Shaping a Small Helical Binder Against a Bacterial Macro Domain

The target is a macro domain-containing protein from Eubacteriales, and the sequence used here may be one domain of a longer protein. Macro domains are widely known for recognizing ADP-ribose and related molecules. The binder is a minibinder of 81 residues.

Target sequence: MNIREEQKDLFVVPQGYYLAHCISGDYALGAGIAKQFVDVYNMRYKLHSQYPIPDGEKYAHVGKAILVDNVFNLVTKPRCFQKPTYETLYDALVDMRDYCEEYDIVKIAMPRIGCGLDRLEWDKVYDMLETVFYTTDIEILICTL

Starting binder sequence: MSDETIEEFARRYRAVLEANSPDFFEEAFEVYLDFKRAYAGHPHAEEIHRAMLLVFGEFEREMRARRKAEAAAARRSGRGR

This is the structural model for those sequences.
């Protein structure tokens, strides 16, 4: 495992990287970097089309990683107005790790997930990334503006 | 001495996981953070840190595999009505 941080636009990382970002289970993608995923990938439409929320439910399962194209959508909270917990972020990261190991995905780029609008502390999220990915061959690139 | 520290972390971490708390992650992660803070100034802090990451990851995978197997067994033995 190797985590490095670079000042870089997440949407121009080299080919071979899968991307990761956090979303709410209602697929709102209305704030922060998720708006760029809507603009660049049409992500909200693809999530509803490929992973429809089950009839009678208000949101997708929290603690899961949903892959669309080369983008892991980490479901860390039920609805857009709520906040993630460290546990829900951890569960989603583990789900992503397991997928990556099964399908030999070894390069992931992401922002400082869970921070800013979601109000998780980056030092704790960084520690969490280490605990989840240390035992893997996965390279993690943290893109900052 | 570093081995004794890692053994103590492993004991405390395993005890948290075996307590069968549905919120075991928060407890286990706090144990990890406590040890990391306790040894931040240690001359061998980086070696201790890497060993803790290995222990954390191995036990997490073990417990997740156990919980998955237990859930699958419960579905097979459960009565639907």
């Amino acid at each position: 495992m190797n985590i490095r941080e670079e000042q870089k636009d997440l949407f121009v990382v080299p080919q071979g990287y899968y991307l990761a970002h956090c979303i709410s289970g209602d697929y709102a993608l209305g704030a922060g970097i998720a708006k760029q995923f809507v603009d660049v990938y049409n992500m909200r439409y693809k999530l509803h089309s490929q992973y429809p929320i089950p009839d009678g439910e208000k949101y997708a399962h929290v603690g899961k990683a949903i892959l669309v194209d080369n983008v892991f959508n980490l479901v860390t909270k039920p609805r857009c107005f709520q906040k993630p917990t460290y546990e829900t972020l951890y569960d989603a990261l583990v789900d992503m790790r397991d997928y990556c190991e099964e399908y030999d995905i070894v390069k992931i780029a992401m922002p400082r997930i869970g921070c800013g609008l979601d109000r998780l502390e980056w030092d704790k999220v960084y520690d969490m990334l280490e605990t989840v990915f240390y035992t893997t061959d996965i390279e993690i690139l943290i893109c900052t503006l | 001495m570093s081995d004794e520290t890692i053994e103590e972390f492993a004991r405390r971490y395993r005890a948290v996981l075996e307590a069968n708390s549905p919120d075991f992650f928060e407890e286990a992660f706090e144990v990890y953070l406590d040890f990391k803070r306790a040894y931040a100034g240690h001359p061998h802090a980086e070696e201790i840190h890497r060993a803790m990451l290995l222990v954390f990851g191995e036990f997490e995978r073990e417990m997740r595999a156990r919980r998955k197997a237990e859930a699958a067994a419960a579905r097979r033995s459960g009565r639907g009505r």

The site on the target consists mainly of two helices. One runs from Tyr86 to Glu101, the other from Lys124 to Tyr134, and a short loop at Thr135 and Thr136 follows. Acidic residues dominate the surface: Glu87, Asp91, Asp98, Glu101, Asp127 and Glu130. Among them sit the aromatic rings of Tyr86, Tyr90 and Tyr134, and two basic residues, Arg97 and Lys124. The binder meets this surface with its second and third helices. Every structure and every verdict on binding below is computed from predicted models; nothing has been measured.

Each step makes one or more edits to the baseline, the best design so far. If the edited design is predicted to bind better, it becomes the new baseline; if not, its edits are dropped.

The first step combines Glu26 to Val on helix 2 with Glu60 to Tyr on helix 3. Together they are predicted to destabilize the complex strongly, so the baseline stays. In the baseline, binder Glu60 packs against target Tyr90 and forms a salt bridge with target Arg97. Tyr60 instead packs against Glu87, Tyr90 and Asp91 and hydrogen-bonds to the two acids. Val26 only grazes Tyr86. A likely cost is the lost charge pairing with Arg97, but the two edits cannot be separated here.

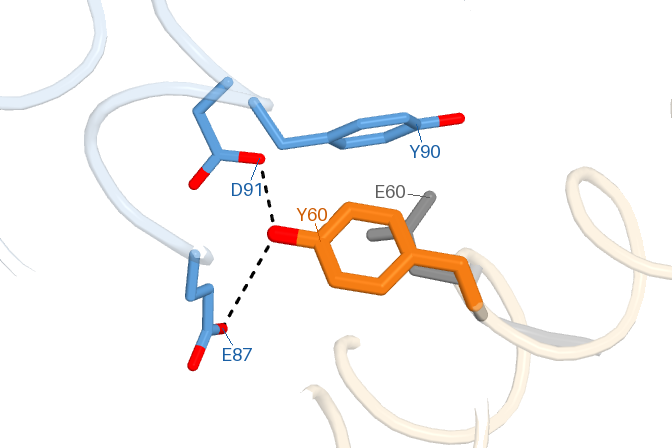
Close-up of the binder edit Glu60 to Tyr beside target residues Glu87, Tyr90 and Asp91, with the old side chain in gray, the new one in orange and the target's residues in blue. Dashes in these pictures mark polar contacts in a single prediction; the text follows the consensus of the predictions, so the two can differ.

The next step pairs Asp23 to Glu, in the loop before helix 2, with Leu33 to Lys on helix 2. The pair is predicted to destabilize the complex, and neither edit is kept. Asp23 sits close to target Glu87, an unfavorable meeting of like charges, and Glu23 keeps the same charge while only brushing that residue. Leu33 packs against target Asp127, whereas Lys33 holds no lasting contact. Binder Tyr32 gains a hydrogen bond to Glu130, but Phe56 loses its packing on Tyr90. Losing the nonpolar contact at position 33 may matter, though the result belongs to both edits.

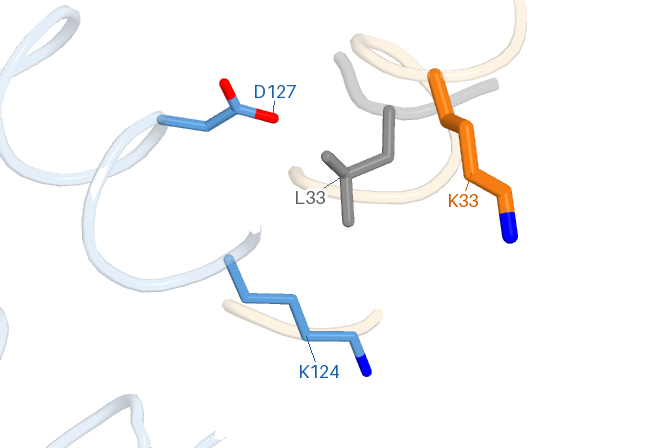
Close-up of the binder edit Leu33 to Lys near target residues Lys124 and Asp127.

Now Glu60 to Tyr is tried alone. It is predicted to destabilize the complex by itself, so Glu60 remains in the baseline. Tyr60 again hydrogen-bonds to target Glu87 and Asp91, and two new salt bridges appear elsewhere: binder Glu30 with Lys124, and Arg67 with Glu87. Even so, the salt bridge from position 60 to Arg97 is gone, as is the hydrogen bond from binder His49 to Glu130. The inference is that a negative charge facing Arg97 is worth more than an added ring. The first step, with Glu26 to Val added, fares worse still, which suggests that Val26 does not help.

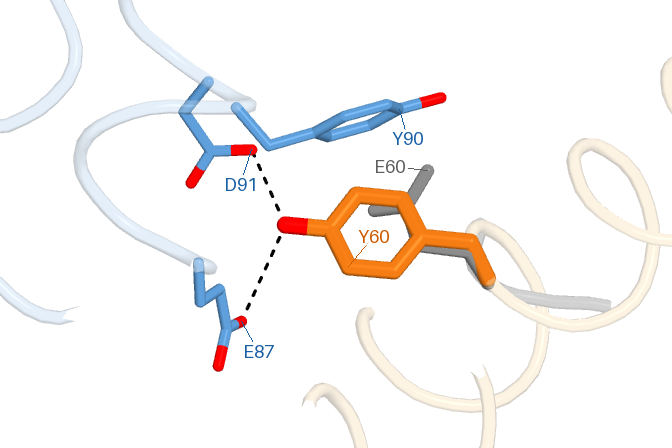
Close-up of the binder edit Glu60 to Tyr, tested alone, with target residues Glu87, Tyr90 and Asp91.

Another step joins Phe25 to Leu on helix 2 with Arg50 to Ile on helix 3. This combination is predicted to destabilize the complex by a wide margin, and the baseline is unchanged. Phe25 packs against target Tyr86, Glu87, Tyr90 and Met128; Leu25 keeps only Glu87 and Tyr90. Arg50 packs against Tyr134, while Ile50 makes no steady contact. New salt bridges from binder Glu26 and Glu30 to Lys124 do not make up the difference. The smaller, non-aromatic side chain at 25 plausibly covers less surface, but the blame cannot be divided.

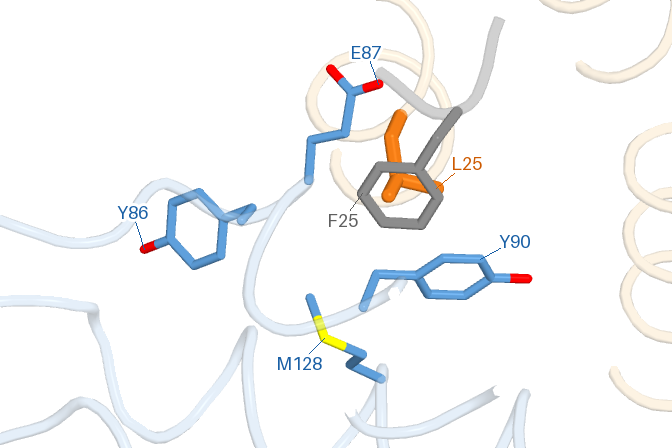
Close-up of the binder edit Phe25 to Leu among target residues Tyr86, Glu87, Tyr90 and Met128.

Position 50 is then tested alone, with Arg50 to Lys. The predicted stability of the complex is essentially unchanged, so the baseline keeps Arg50. Lys50 packs against target Tyr134 just as Arg50 does. The two side chains are both long and positively charged, which probably explains why the swap is neutral. The close approach of binder Glu26 to Glu87 also disappears, with no visible benefit overall.

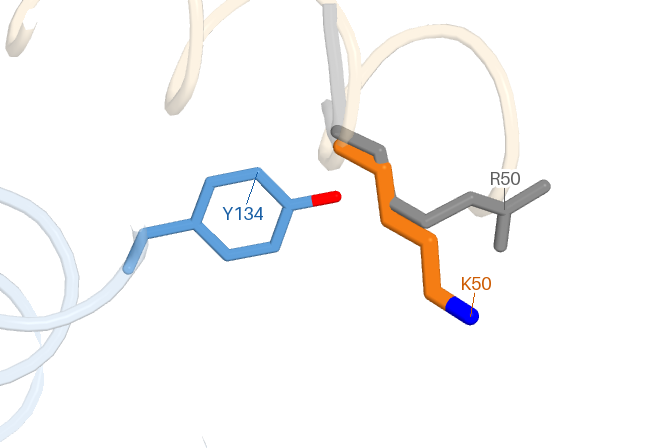
Close-up of the binder edit Arg50 to Lys against target residue Tyr134.

The following step makes Phe29 to Leu on helix 2 and Arg64 to Lys on helix 3. The double edit is predicted to destabilize the complex, and it is set aside. Leu29 actually touches more of the target than Phe29 does, adding Tyr86 and Lys124 to Asp127 and Met128. Arg64 packs against Val94 and forms a salt bridge with Asp98; Lys64 drops both and pairs with Asp91 instead. The contacts do not fully account for the loss, although the changed footing at position 64 is one candidate.

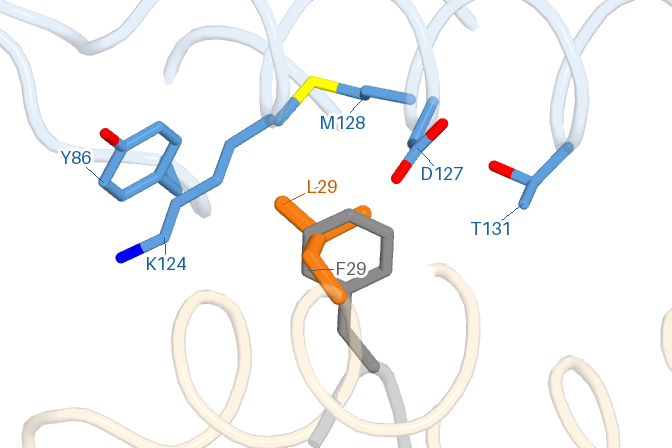
Close-up of the binder edit Phe29 to Leu around target residues Tyr86, Lys124, Asp127, Met128 and Thr131.

Lys36 to Phe on helix 2 and His49 to Asp on helix 3 come next. Together they are predicted to destabilize the complex severely, and the baseline holds. Lys36 forms a salt bridge with target Asp127, and His49 hydrogen-bonds to Glu130. The edited design has no reliable predicted placement on the target, so its new contacts cannot be read. One edit removes a positive charge beside an acid and the other adds a negative charge beside another, so repulsion or lost attraction is a reasonable inference.

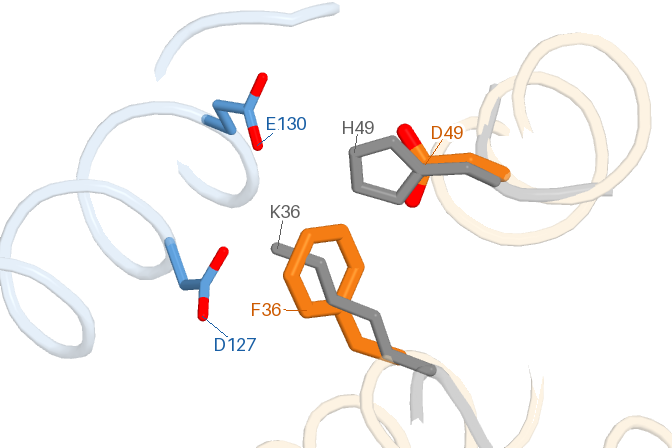
Close-up of the binder edits Lys36 to Phe and His49 to Asp near target residues Asp127 and Glu130.

Three edits follow at once: Phe29 to Val, Gly57 to Leu and Glu60 to Phe. The trio is predicted to destabilize the complex strongly, and none is carried forward. In the baseline Phe29 packs against Asp127 and Met128, Gly57 only skims Thr131 and Thr135, and Glu60 pairs with Arg97. The model gives no trustworthy position for the edited binder. Phe60, like Tyr60 before it, lacks the charge that answers Arg97, but the other two edits may contribute as much.

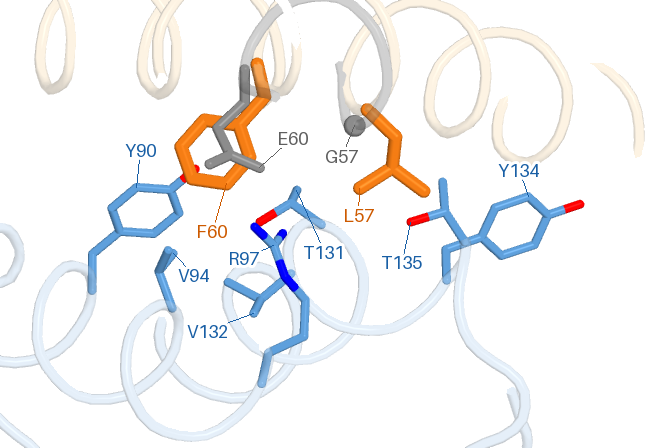
Close-up of the binder edits Glu60 to Phe and Gly57 to Leu with target residues Tyr90, Val94, Arg97, Thr131, Val132, Tyr134 and Thr135.

The next edits are Phe25 to Met and Glu60 to Asp. This pair, too, is predicted to destabilize the complex heavily, leaving the baseline as it was. Met25 remains nonpolar but loses the aromatic ring; Asp60 keeps the negative charge on a shorter side chain. Since the binding position is uncertain, no new contacts can be compared. Asp60 may reach less well toward Arg97, but nothing here separates that from the edit at Phe25.

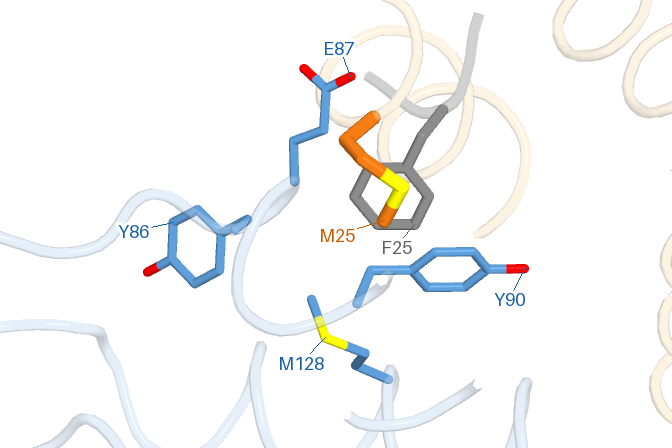
Close-up of the binder edit Phe25 to Met near target residues Tyr86, Glu87, Tyr90 and Met128.

Lys36 to Glu is combined with Leu53 to Lys on helix 3. The result is a large predicted destabilization of the complex, and both original residues stay. Glu36 would put a negative charge where Lys36 pairs with target Asp127, so repulsion is expected. Leu53 packs against Glu130, Thr131 and Tyr134, a role that a charged lysine may fill poorly. The edited complex has no dependable modelled arrangement, and the two effects remain entangled.

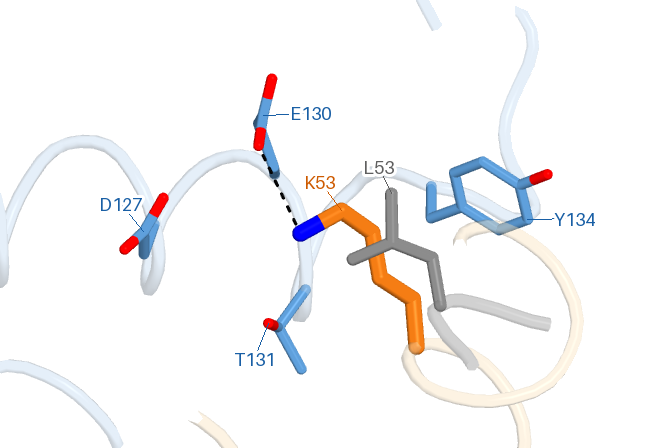
Close-up of the binder edit Leu53 to Lys beside target residues Asp127, Glu130, Thr131 and Tyr134.

A single edit on helix 3 comes next, Phe56 to Thr. It is predicted to stabilize the complex and becomes part of the baseline. Phe56 packs against target Tyr90 and Thr131; Thr56 keeps only Thr131. Around it, binder Phe29 and Leu33 gain packing on Lys124, and Glu60 gains packing on Val94, though Phe29 gives up Asp127. Perhaps the smaller side chain lets its neighbors settle better, and because the edit stands alone, the predicted gain belongs to it.

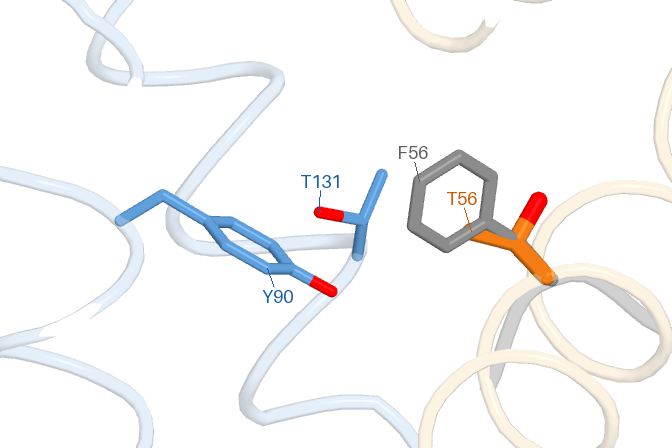
Close-up of the binder edit Phe56 to Thr by target residues Tyr90 and Thr131.

With Thr56 in place, Arg61 to Phe and Arg64 to Val are tried together. They are predicted to destabilize the complex greatly, so both arginines stay. Arg61 lies near target Arg97, a like charge, yet it also packs against that residue, forms a salt bridge with Glu101 and hydrogen-bonds to Thr135. Arg64 packs against Val94 and pairs with Asp95 and Asp98. Removing two positive charges from an acidic patch probably hurts, although the model offers no firm position for the variant.

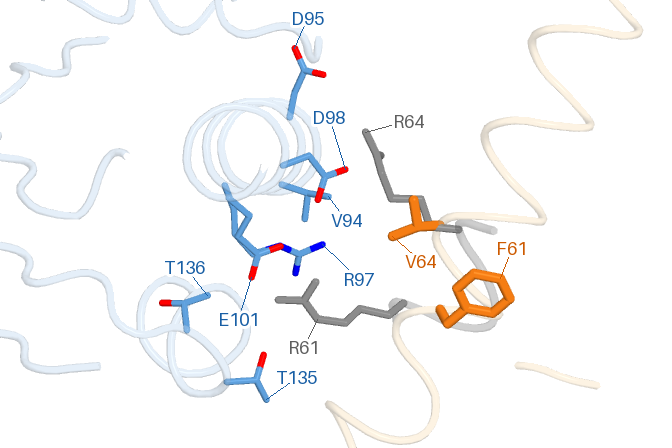
Close-up of the binder edits Arg64 to Val and Arg61 to Phe facing target residues Val94, Asp95, Arg97, Asp98, Glu101, Thr135 and Thr136.

Glu30 to Arg, Leu33 to Val and Arg50 to Asn form another triple. The set is predicted to destabilize the complex strongly, and the baseline does not move. Glu30 now forms a salt bridge with target Lys124, which Arg30 would meet with a like charge. Leu33 packs against Lys124 and Asp127, and Arg50 against Tyr134; both replacements are smaller. Repulsion at Lys124 is a plausible factor, but the variant's placement is unclear and no edit can be singled out.

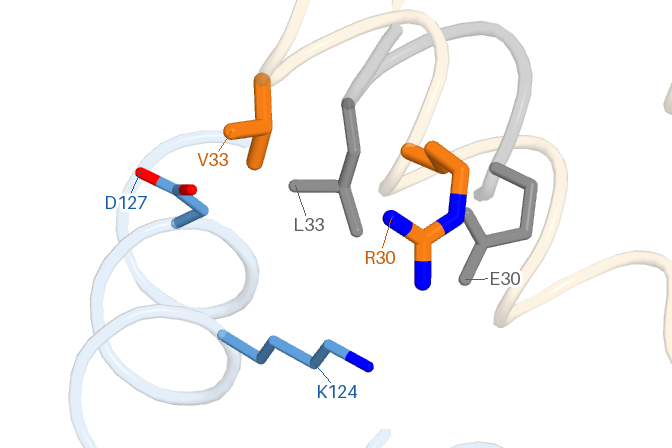
Close-up of the binder edits Leu33 to Val and Glu30 to Arg near target residues Lys124 and Asp127.

The next pair is Leu53 to Phe and Arg64 to Ala. It is predicted to destabilize the complex by a large amount and is not adopted. Leu53 packs against Glu130, Thr131 and Tyr134, where the bulkier Phe53 may not fit. Ala64 cannot supply the charge with which Arg64 pairs with Asp95 and Asp98. Either loss could matter, and the predicted pose is too uncertain to say more.

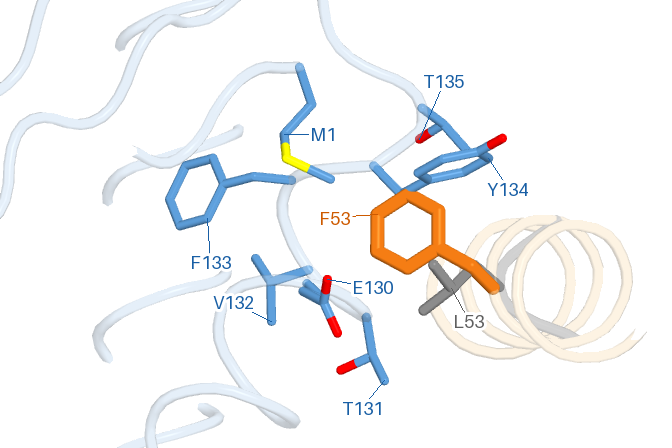
Close-up of the binder edit Leu53 to Phe around target residues Met1, Glu130, Thr131, Val132, Phe133, Tyr134 and Thr135.

Glu27 to Gln on helix 2 is joined by His49 to Lys on helix 3. The pair is predicted to stabilize the complex, and both edits enter the baseline. Neither Glu27 nor Gln27 holds a steady contact with the target. At position 49, the hydrogen bond from His49 to Glu130 becomes a salt bridge from Lys49, a natural match of opposite charges. Phe29 regains its packing on Asp127, while Thr56 loses Thr131. The contacts point toward Lys49, but the edits are not tested apart.

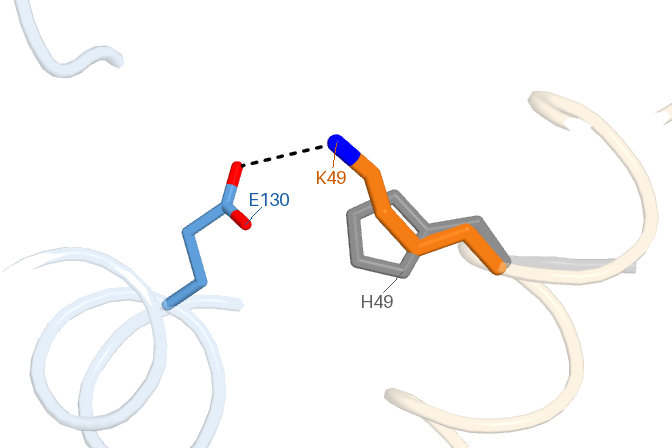
Close-up of the binder edit His49 to Lys with target residue Glu130.

From this baseline, three edits are made: Ala28 to Leu and Phe29 to Asn on helix 2, and Arg64 to His on helix 3. The trio is predicted to stabilize the complex, and all three are kept. Ala28 has no steady contact, but Leu28 packs against target Tyr90. Phe29 packs against Lys124, Asp127 and Met128; Asn29 trades this for a hydrogen bond to Asp127. His64 packs against Val94 and Asp98 and hydrogen-bonds to Asp98, replacing the salt bridges of Arg64. Binder Phe24 also gains packing on Glu87 and Tyr90, plus a hydrogen bond from its backbone to Glu87. In exchange, Glu30 loses its salt bridge with Lys124, and Leu33 its packing. New polar and nonpolar contacts may jointly outweigh those losses, but no single edit can claim the gain.

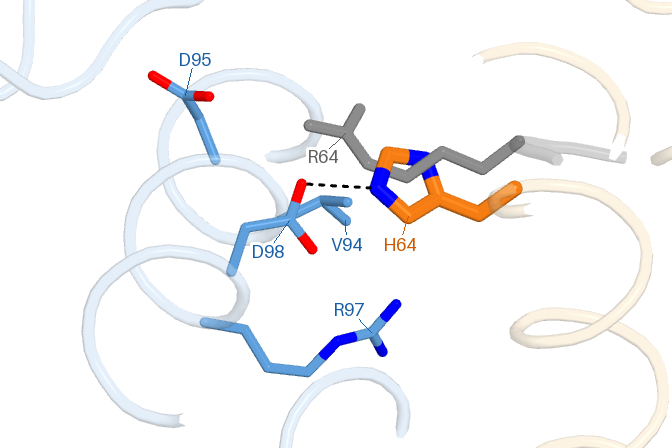
Close-up of the binder edit Arg64 to His by target residues Val94, Asp95, Arg97 and Asp98.

That is the last step, and its product is the overall best design. It carries Gln27, Leu28, Asn29, Lys49, Thr56 and His64, and is predicted to bind far better than the starting design.

Final binder sequence: MSDETIEEFARRYRAVLEANSPDFFEQLNEVYLDFKRAYAGHPHAEEIKRAMLLVTGEFEREMHARRKAEAAAARRSGRGR

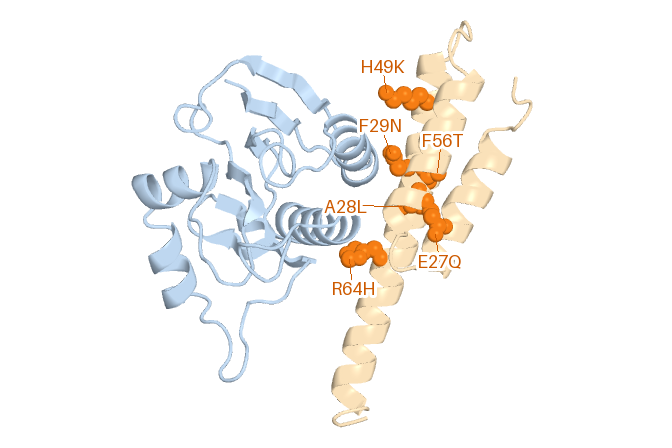
The whole final complex, with the target in pale blue, the binder in pale orange and the side chains that differ from the start as orange spheres.

What does this target want from a binder? The predictions favor positive charge facing its acids: Lys36 opposite Asp127, Lys49 opposite Glu130, and Arg61 opposite Glu101. Near Asp98, position 64 accepts Arg or His in the favored designs; Lys, Val and Ala all appear in disfavored ones, though always beside other edits. Glu60 should stay, to answer Arg97: Tyr is disfavored there even alone, and Phe and Asp are disfavored in combinations.

The predictions also favor nonpolar side chains in selected places. Phe25 covers the area around Tyr86, Tyr90 and Met128, and Leu53 packs by Thr131 and Tyr134; every replacement tried at either position is disfavored, but never in isolation. Leu28 adds packing on Tyr90 in the final design. At position 50, a long basic residue, Arg or Lys, suits Tyr134. Bigger is not always better: Thr56 is favored over Phe, and Asn29, in company with other edits, serves where Phe once packed.

The main things to avoid, as far as the predictions go, are acidic side chains facing Asp127 or Glu130, loss of the acid facing Arg97, and the assumption that a longer list of contacts means a better predicted complex. Many of these lessons rest on combined edits, so single-edit tests, and ultimately measurements, would be needed to settle them.